# Reading side-chain changes in a minibinder against a DUF1917 protein

The target is a DUF1917 domain-containing protein from Methanomicrobiales, and the sequence used here may be a single domain of it.

Target sequence: METTESLAGIAFGIFTIFFGKRLEAKNTPLFDLIHRPDDLRTACEEALASFQEEYPPLAEAIRNDPGDADAIAALYHDGEGILPSKTVRMHWIIQDAPGSHPEAVNAEAAGKWLIFLEKDAADPIWEKIRDATWAGDLGISAKVSTAKPNPQSRDDRLVIYVYTSNWEETDEVMRVREKLRDFGIIDRIGYKRNIETFAGEYSSVGKRVTYYNA

The site combines a largely hydrophobic helical surface, including target Leu7, Ile10, Ile14, Tyr55, Pro57 and Leu58, with more polar strands and loops around target His91, Asp96, Lys143 and Lys148. The binder is a 67-residue minibinder that faces this site with its first and third helices and its loops.

Starting binder sequence: SREVAKELIEVYKKAAKKNKRPKVKKKLEEMIKNLEEKLSKSPVNEEIAQDLFDIFQLIQATKYDGQ

All structures and binding outcomes below come from a model, and none has been measured. Each trial changes the reference, meaning the best design so far, and is compared with it. Target residues are labelled as such, and all others belong to the binder.

## Trial 1: Tyr64 to Ile

Tyr64, in the binder's C-terminal tail, rests against target Val105. Changing it to Ile leaves predicted affinity about the same, so the starting design remains the reference. Ile64 meets target Ser141 and Tyr163 instead, which suggests that the tail can trade one modest contact for another.

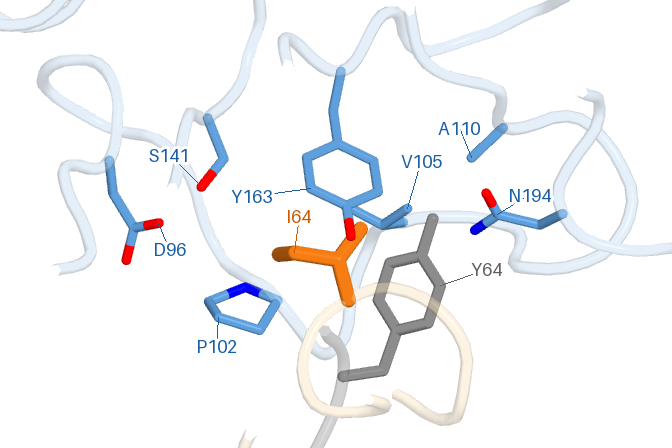
Tyr64 to Ile near target Val105, Ser141 and Tyr163, with the old side chain gray, the new one orange and target residues blue. These views use one predicted model apiece and draw its polar contacts as dashes; the description keeps to bonds found in a majority of the models.

## Trial 2: Glu3 to Phe and Val4 to Tyr

Both changes put aromatic rings near the start of helix 1, where Glu3 touches target Pro57 and Val4 touches target Leu7 and Pro57. The variant underperforms by a wide margin in silico and is dropped. The model cannot place it reliably on the target, so there are no new contacts to interpret. The rings may be too bulky for this spot, but either could be responsible.

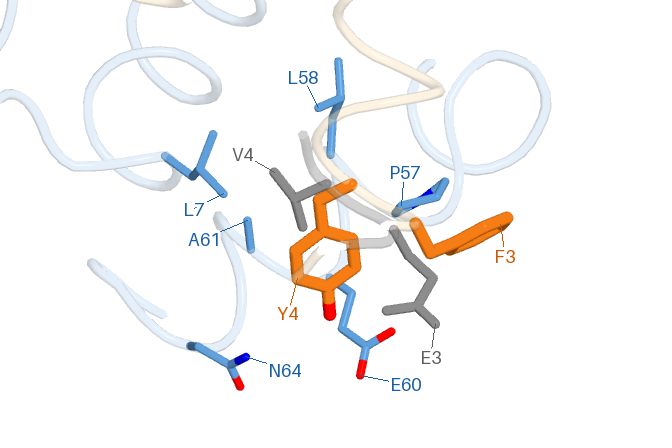
Glu3 to Phe and Val4 to Tyr, with target Leu7, Pro57, Leu58 and Ala61.

## Trial 3: Glu7 to Gln and Gln50 to Lys

Glu7 in helix 1 lies against target Tyr55, Pro57 and Leu58, while Gln50 in helix 3 has no consistent partner. Together the changes are expected to make little difference, and neither is kept. Gln7 retains the same neighbours, Lys50 stays free, and Gln57 gains a hydrogen bond to target Asn150. Glu and Gln are similar in shape, so this patch probably does not need the negative charge.

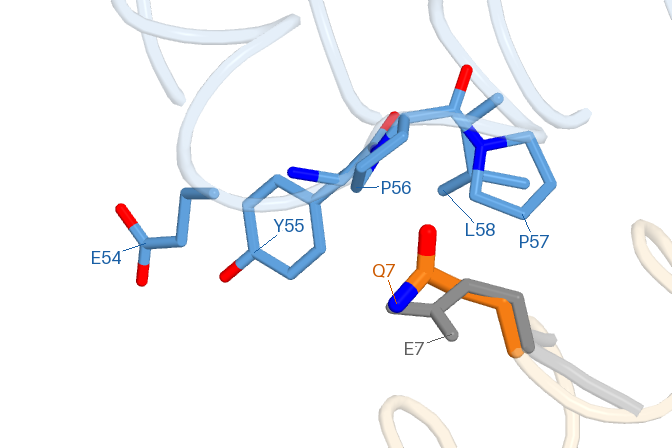
Glu7 to Gln beside target Tyr55, Pro57 and Leu58.

## Trial 4: Phe56 to Ala

Phe56 in helix 3 lays its ring across target Ile10, Gly13 and Ile14. With Ala here, predicted affinity is lower, so Phe stays. The remaining methyl group only grazes target Ile10. A glycine in a helix leaves a shallow hollow that a flat ring can cover, and losing that hydrophobic cover is the likely cost.

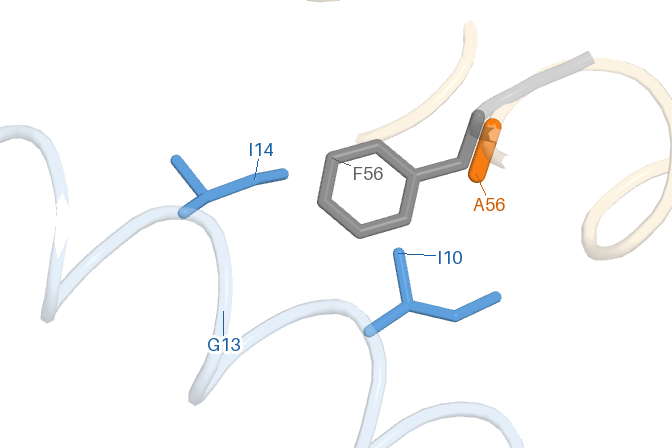
Phe56 to Ala, with target Ile10, Gly13 and Ile14.

## Trial 5: Val11 to Ala and Tyr64 to Phe

Val11 in helix 1 contacts target Tyr55, and Tyr64 in the tail contacts target Val105. This pair of changes is expected to reduce affinity sharply and is discarded.

Ala11 no longer reaches the target. Phe64 sits among target Pro102, Val105, Ile140, Ser141 and Tyr163, and its backbone hydrogen bonds to target Asn194. Since position 64 tolerates Ile and is well surrounded as Phe, the lost Val11 contact is the likelier cause, although it is not tested alone.

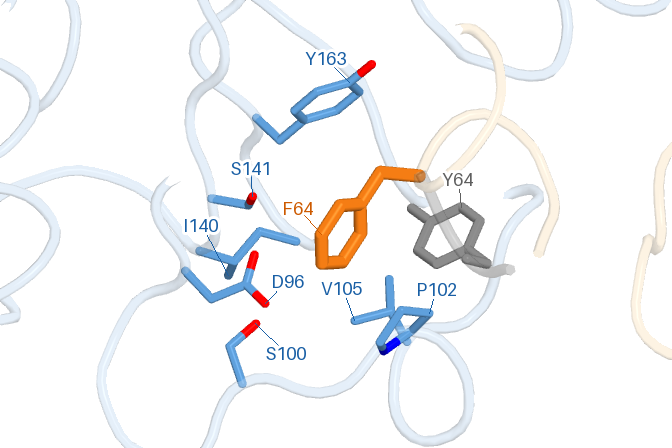
Tyr64 to Phe among target Pro102, Val105, Ile140, Ser141 and Tyr163.

## Trial 6: Glu7 to Gln and Phe53 to Val

Glu7 touches target Tyr55, Pro57 and Leu58, and Phe53 in helix 3 touches target Glu5, Ile10, His91 and Lys148. The variant outperforms the reference in silico and replaces it, so both changes carry forward.

Gln7 keeps the same partners, Val53 retains only target Ile10, and Ala49 now meets target Thr3. A large ring may fit poorly among the polar groups around position 53, with a smaller residue letting the helix settle. The neutral result with Gln7 in trial 3 supports that reading without isolating it.

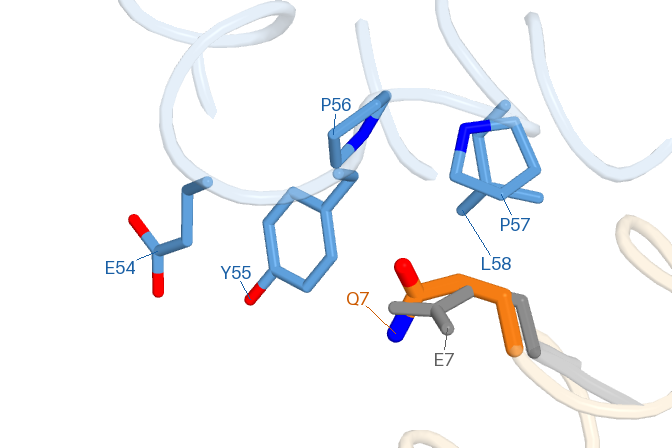
Glu7 to Gln, with the target stretch from Glu54 to Leu58.

## Trial 7: Leu52 to Ala and Asp65 to Arg

Leu52 in helix 3 leans on target Leu7. Asp65 in the tail forms a salt bridge with target Lys112 and hydrogen bonds to target Tyr163 and, through its own backbone, target Asn194. Predicted affinity hardly moves with the two changes, and the reference stands.

Ala52 just brushes target Leu7 and Ile10. Arg65 loses the salt bridge but lies against target Tyr163 and keeps the backbone bond. Elsewhere, Gln7 gains a hydrogen bond to the backbone of target Leu58, Glu46 is no longer near the like-charged target Glu2, and Tyr64 loses a hydrogen bond to target Asp96. These gains and losses may cancel.

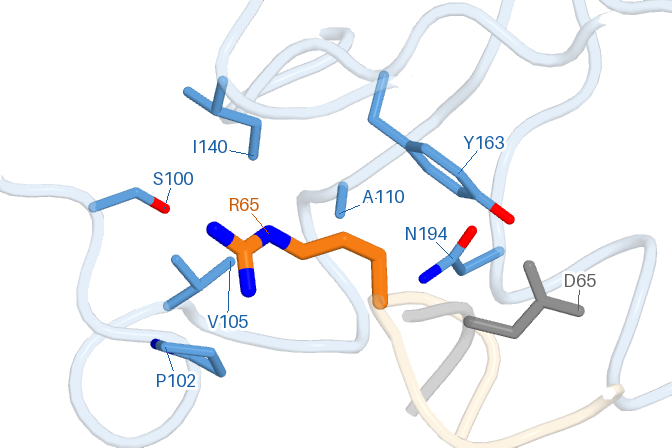
Asp65 to Arg near target Val105, Tyr163 and Asn194.

## Trial 8: Ala5 to Glu and Val44 to Glu

Ala5 in helix 1 lightly touches target Leu7, and Val44, in the loop before helix 3, skims target Thr3 and Leu7. Making both Glu is expected to hurt, so neither change is retained. Glu5 remains at the edge of target Leu7, while Glu44 loses contact. Gln7 again bonds to the backbone of target Leu58, but placing charges beside a hydrophobic patch plausibly costs more than that returns.

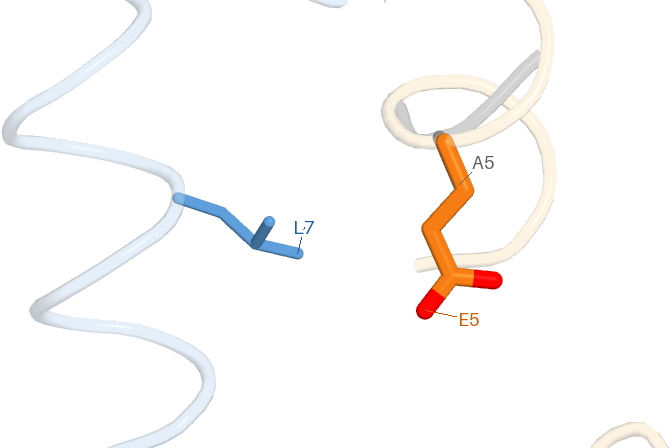
Ala5 to Glu, with target Leu7.

## Trial 9: Glu3 to Asp and Val53 to Asp

Glu3 rests on target Pro57, and Val53 on target Ile10. Changing both to Asp is expected to enhance affinity, and this variant becomes the reference.

Asp3 keeps its contact with target Pro57. Asp53 makes a hydrogen bond to target His91 and a salt bridge with target Lys148. Phe56 also reaches target Ile17 and Met90, and Gln60 bonds to the backbone of target His91. A short carboxylate seems to suit the polar groups that the original Phe53 merely lay against, though a contribution from Asp3 cannot be excluded.

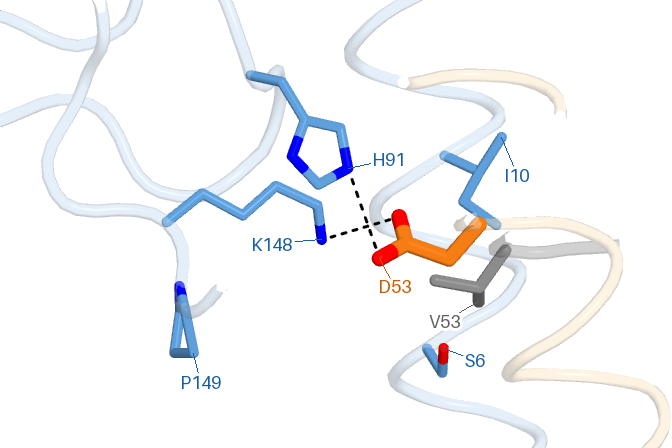
Val53 to Asp, with target Ile10, His91 and Lys148.

## Trial 10: Leu58 to Phe

Leu58 in helix 3 makes no lasting contact with the target. With Phe in its place, predicted affinity is higher, and the change joins the reference.

Phe58 reaches target Tyr202, probably because its longer, flat side chain can meet an aromatic ring that Leu cannot. Contacts also appear between Arg21 and target Ala107, Asp53 and target Ile10, and Gln60 and target Ile17. As the only change, Phe58 gets the credit, even if part of its effect is indirect.

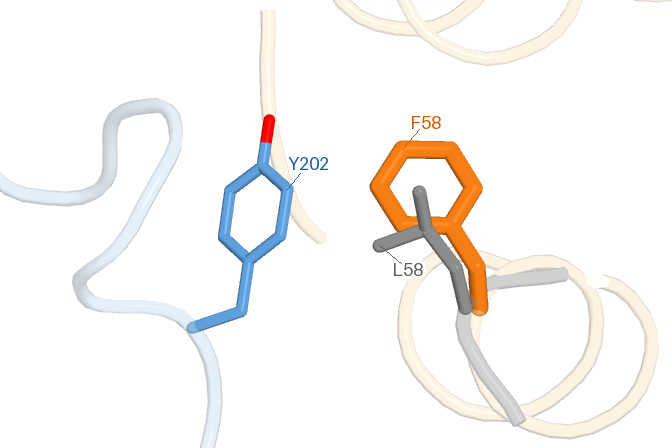
Leu58 to Phe, with target Tyr202.

## Trial 11: Ser1 to Met and Lys63 to Asp

The N-terminal Ser1 grazes target Thr4 and Leu7. Lys63 in the tail runs along target Ile94 and Pro102 and forms a salt bridge with target Asp96. The variant roughly matches the reference in silico and is not adopted.

Met1 contacts target Thr3 and Thr4. Asp63 keeps the nonpolar neighbours but brings a like charge close to target Asp96. New hydrogen bonds, from the backbones of Asp63 and Gln60 to target Lys143 and from Tyr64 to the backbone of target Ser100, may offset the repulsion.

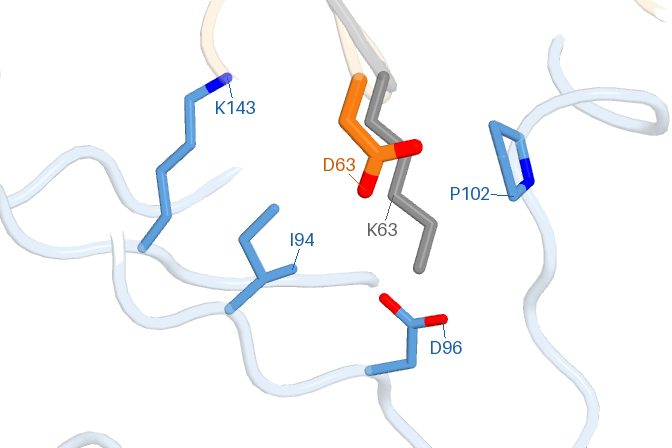
Lys63 to Asp near target Ile94, Asp96, Pro102 and Lys143.

## Trial 12: Gln50 to Ser

In the current reference, Gln50 makes glancing contact with target Pro151. Shortening it to Ser is expected to neither help nor hurt, so Gln remains. Ser50 has no regular partner, while Lys23 picks up target Phe198. The original contact apparently contributes little.

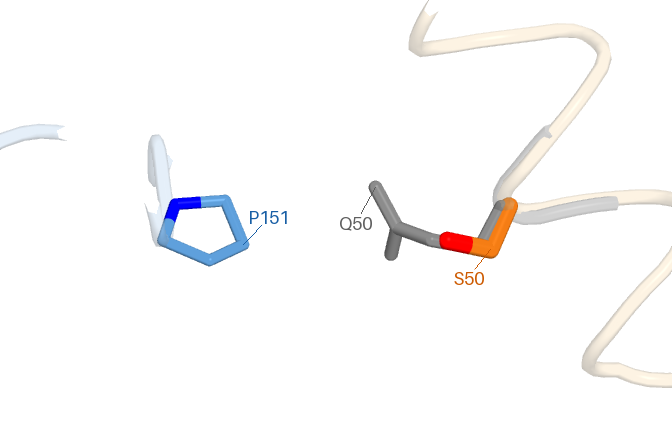
Gln50 to Ser, with target Pro151.

## Trial 13: Gln7 to Arg and Phe58 to Val

Gln7 lies across target Tyr55, Pro57 and Leu58, and Phe58 meets target Tyr202. The combination underperforms in silico, leaving the reference in place.

Arg7 keeps those neighbours and adds a hydrogen bond to the backbone of target Glu54. Val58 falls short of the target, and the Arg21 and Asp53 contacts gained in trial 10 disappear. Given that earlier result, removing the ring is the probable cause, although Arg7 may contribute.

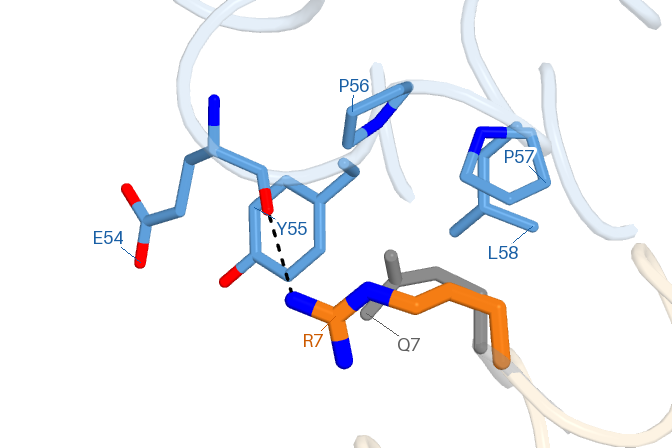
Gln7 to Arg beside target Glu54, Tyr55, Pro57 and Leu58.

## Trial 14: Leu52 to Phe and Asp65 to Thr

Leu52 touches target Leu7, while Asp65 pairs with target Lys112 and hydrogen bonds to target Tyr163 and Thr197. These changes are expected to reduce affinity, and both are set aside.

Phe52 still contacts only target Leu7. Thr65 gives up the polar network and rests on target Asn194, and helix 3 loses contacts with target Ile10, Ile17 and Trp92. The missing salt bridge is an incomplete explanation, because trial 7 loses it without a net penalty. Extra bulk at position 52 may also be disturbing the helix.

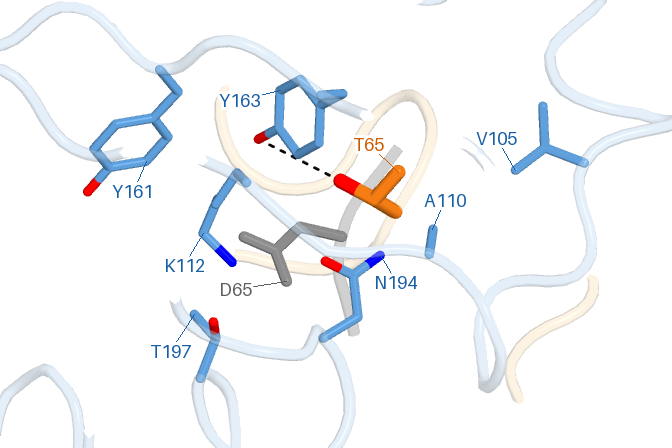
Asp65 to Thr among target Lys112, Tyr163, Asn194 and Thr197.

## Trial 15: Ser1 to Asn and Glu46 to Arg

Ser1 brushes target Thr4 and Leu7, and Glu46, early in helix 3, brushes target Met1 and Thr3. Predicted affinity is essentially unchanged, and the reference is kept. Asn1 makes closer contact with the same partners and hydrogen bonds to target Thr4, while Arg46 only skims target Thr3. A hydrogen bond at the rim probably earns little because water competes for it.

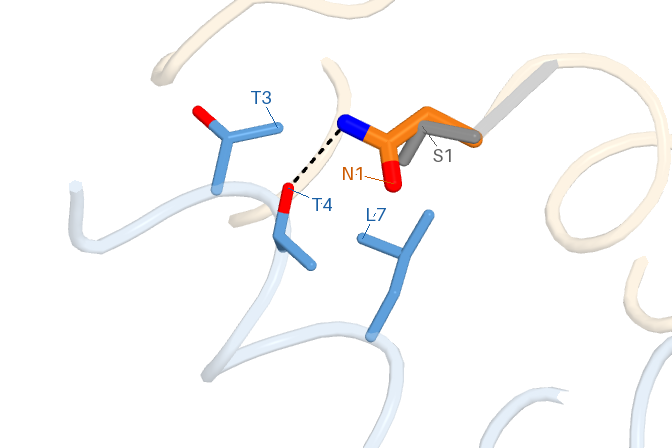
Ser1 to Asn, with target Thr3, Thr4 and Leu7.

## Trial 16: Gln57 to Asn and Lys63 to Asp

Gln57 in helix 3 sits against target His91, and Lys63 touches target Ile94 and Pro102 while pairing with target Asp96. In silico the variant performs about as well as the reference, which stays.

Asn57 keeps target His91 and adds a hydrogen bond to target Trp92. Asp63 again approaches target Asp96, and the Gln60 and Tyr64 hydrogen bonds of trial 11 return. This second neutral result suggests that the Lys63 salt bridge is replaceable.

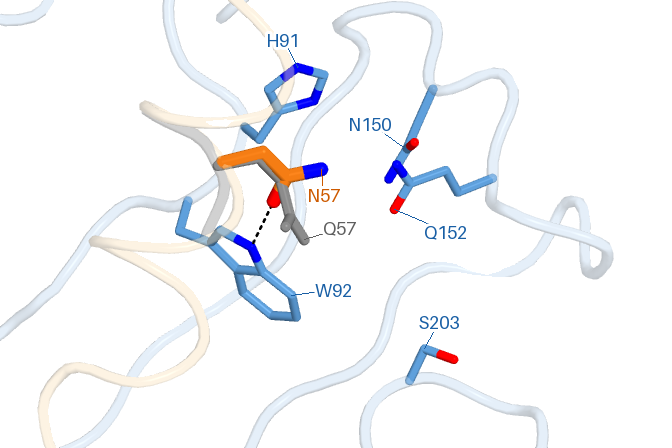
Gln57 to Asn near target His91, Trp92 and Asn150.

## Trial 17: Val4 to Leu and Thr62 to Trp

Val4 contacts target Leu7 and Pro57, and Thr62, at the end of helix 3, contacts target Tyr202. Enlarging both gives lower predicted affinity, so neither change carries forward.

Leu4 now touches target Leu7, Leu58 and Ala61, and both it and Asp3 lose target Pro57. Trp62 finds no stable partner despite its size. Leu4 may shift helix 1, or Trp may not fit where Thr did, and this trial cannot separate the two.

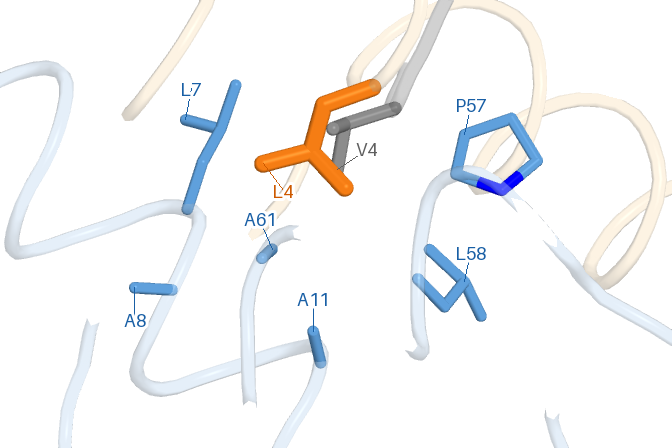
Val4 to Leu, with target Leu7, Pro57, Leu58 and Ala61.

## Trial 18: Lys20 to Asn and Gln50 to Leu

Lys20, in the loop after helix 1, lightly contacts target Glu103, as Gln50 does target Pro151. The pair of changes is expected to hurt greatly, and the reference holds. No trustworthy bound arrangement emerges from the model. The faint original contacts do not explain so large a drop, especially as position 50 accepts Lys and Ser in earlier trials.

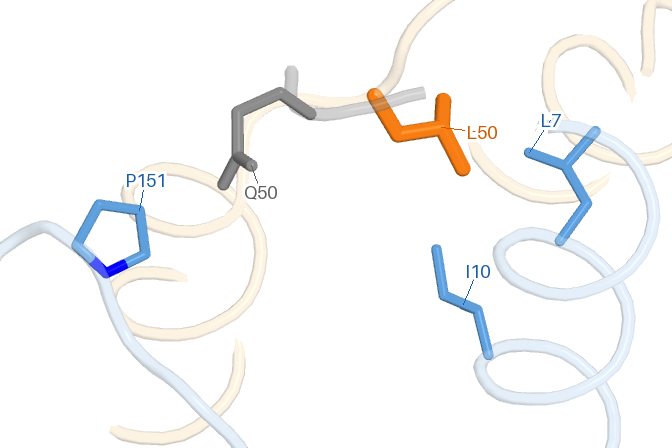
Gln50 to Leu, with the variant laid onto the earlier design's pose near target Leu7, Ile10 and Pro151.

## The final design

The best design overall is the reference set in trial 10, which far outperforms the start in silico. It carries Glu3 to Asp, Glu7 to Gln, Phe53 to Asp (by way of Val) and Leu58 to Phe, and its interface is predicted with confidence.

Final binder sequence: SRDVAKQLIEVYKKAAKKNKRPKVKKKLEEMIKNLEEKLSKSPVNEEIAQDLDDIFQFIQATKYDGQ

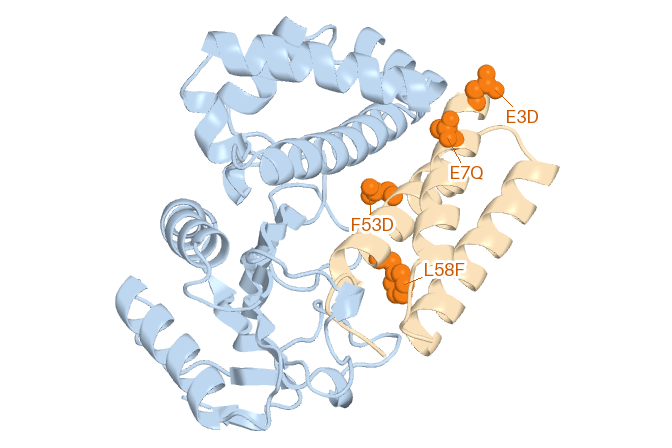
The whole final complex, with the target pale blue, the binder pale orange and side chains that differ from the start as orange spheres.

## What this target wants from a binder

The predictions most clearly favor aromatic rings at two positions in helix 3, each supported by a single change. Phe56 covers the hydrophobic surface around target Ile10, Gly13 and Ile14, and Phe58 reaches target Tyr202. Paired changes point to a short acidic residue at position 53, facing target His91 and Lys148.

In helix 1, the favored design has medium-sized nonpolar residues, Val4, Leu8 and Val11, against the patch running from target Leu7 to Tyr55 and Leu58, with Gln7 alongside. In the tail, Lys63, Tyr64 and Asp65 engage target Asp96, Lys112 and Tyr163, but each can be replaced in at least one variant without a predicted loss. Extra contacts at position 1 bring no evident gain.

The predictions argue against trimming Phe56 and, less directly, Phe58 or Val11. With the caution that the changes come in pairs, they also disfavor added bulk at positions 3, 4, 52 and 62, Asn20 combined with Leu50, and acidic side chains at positions 5 and 44, beside target Leu7.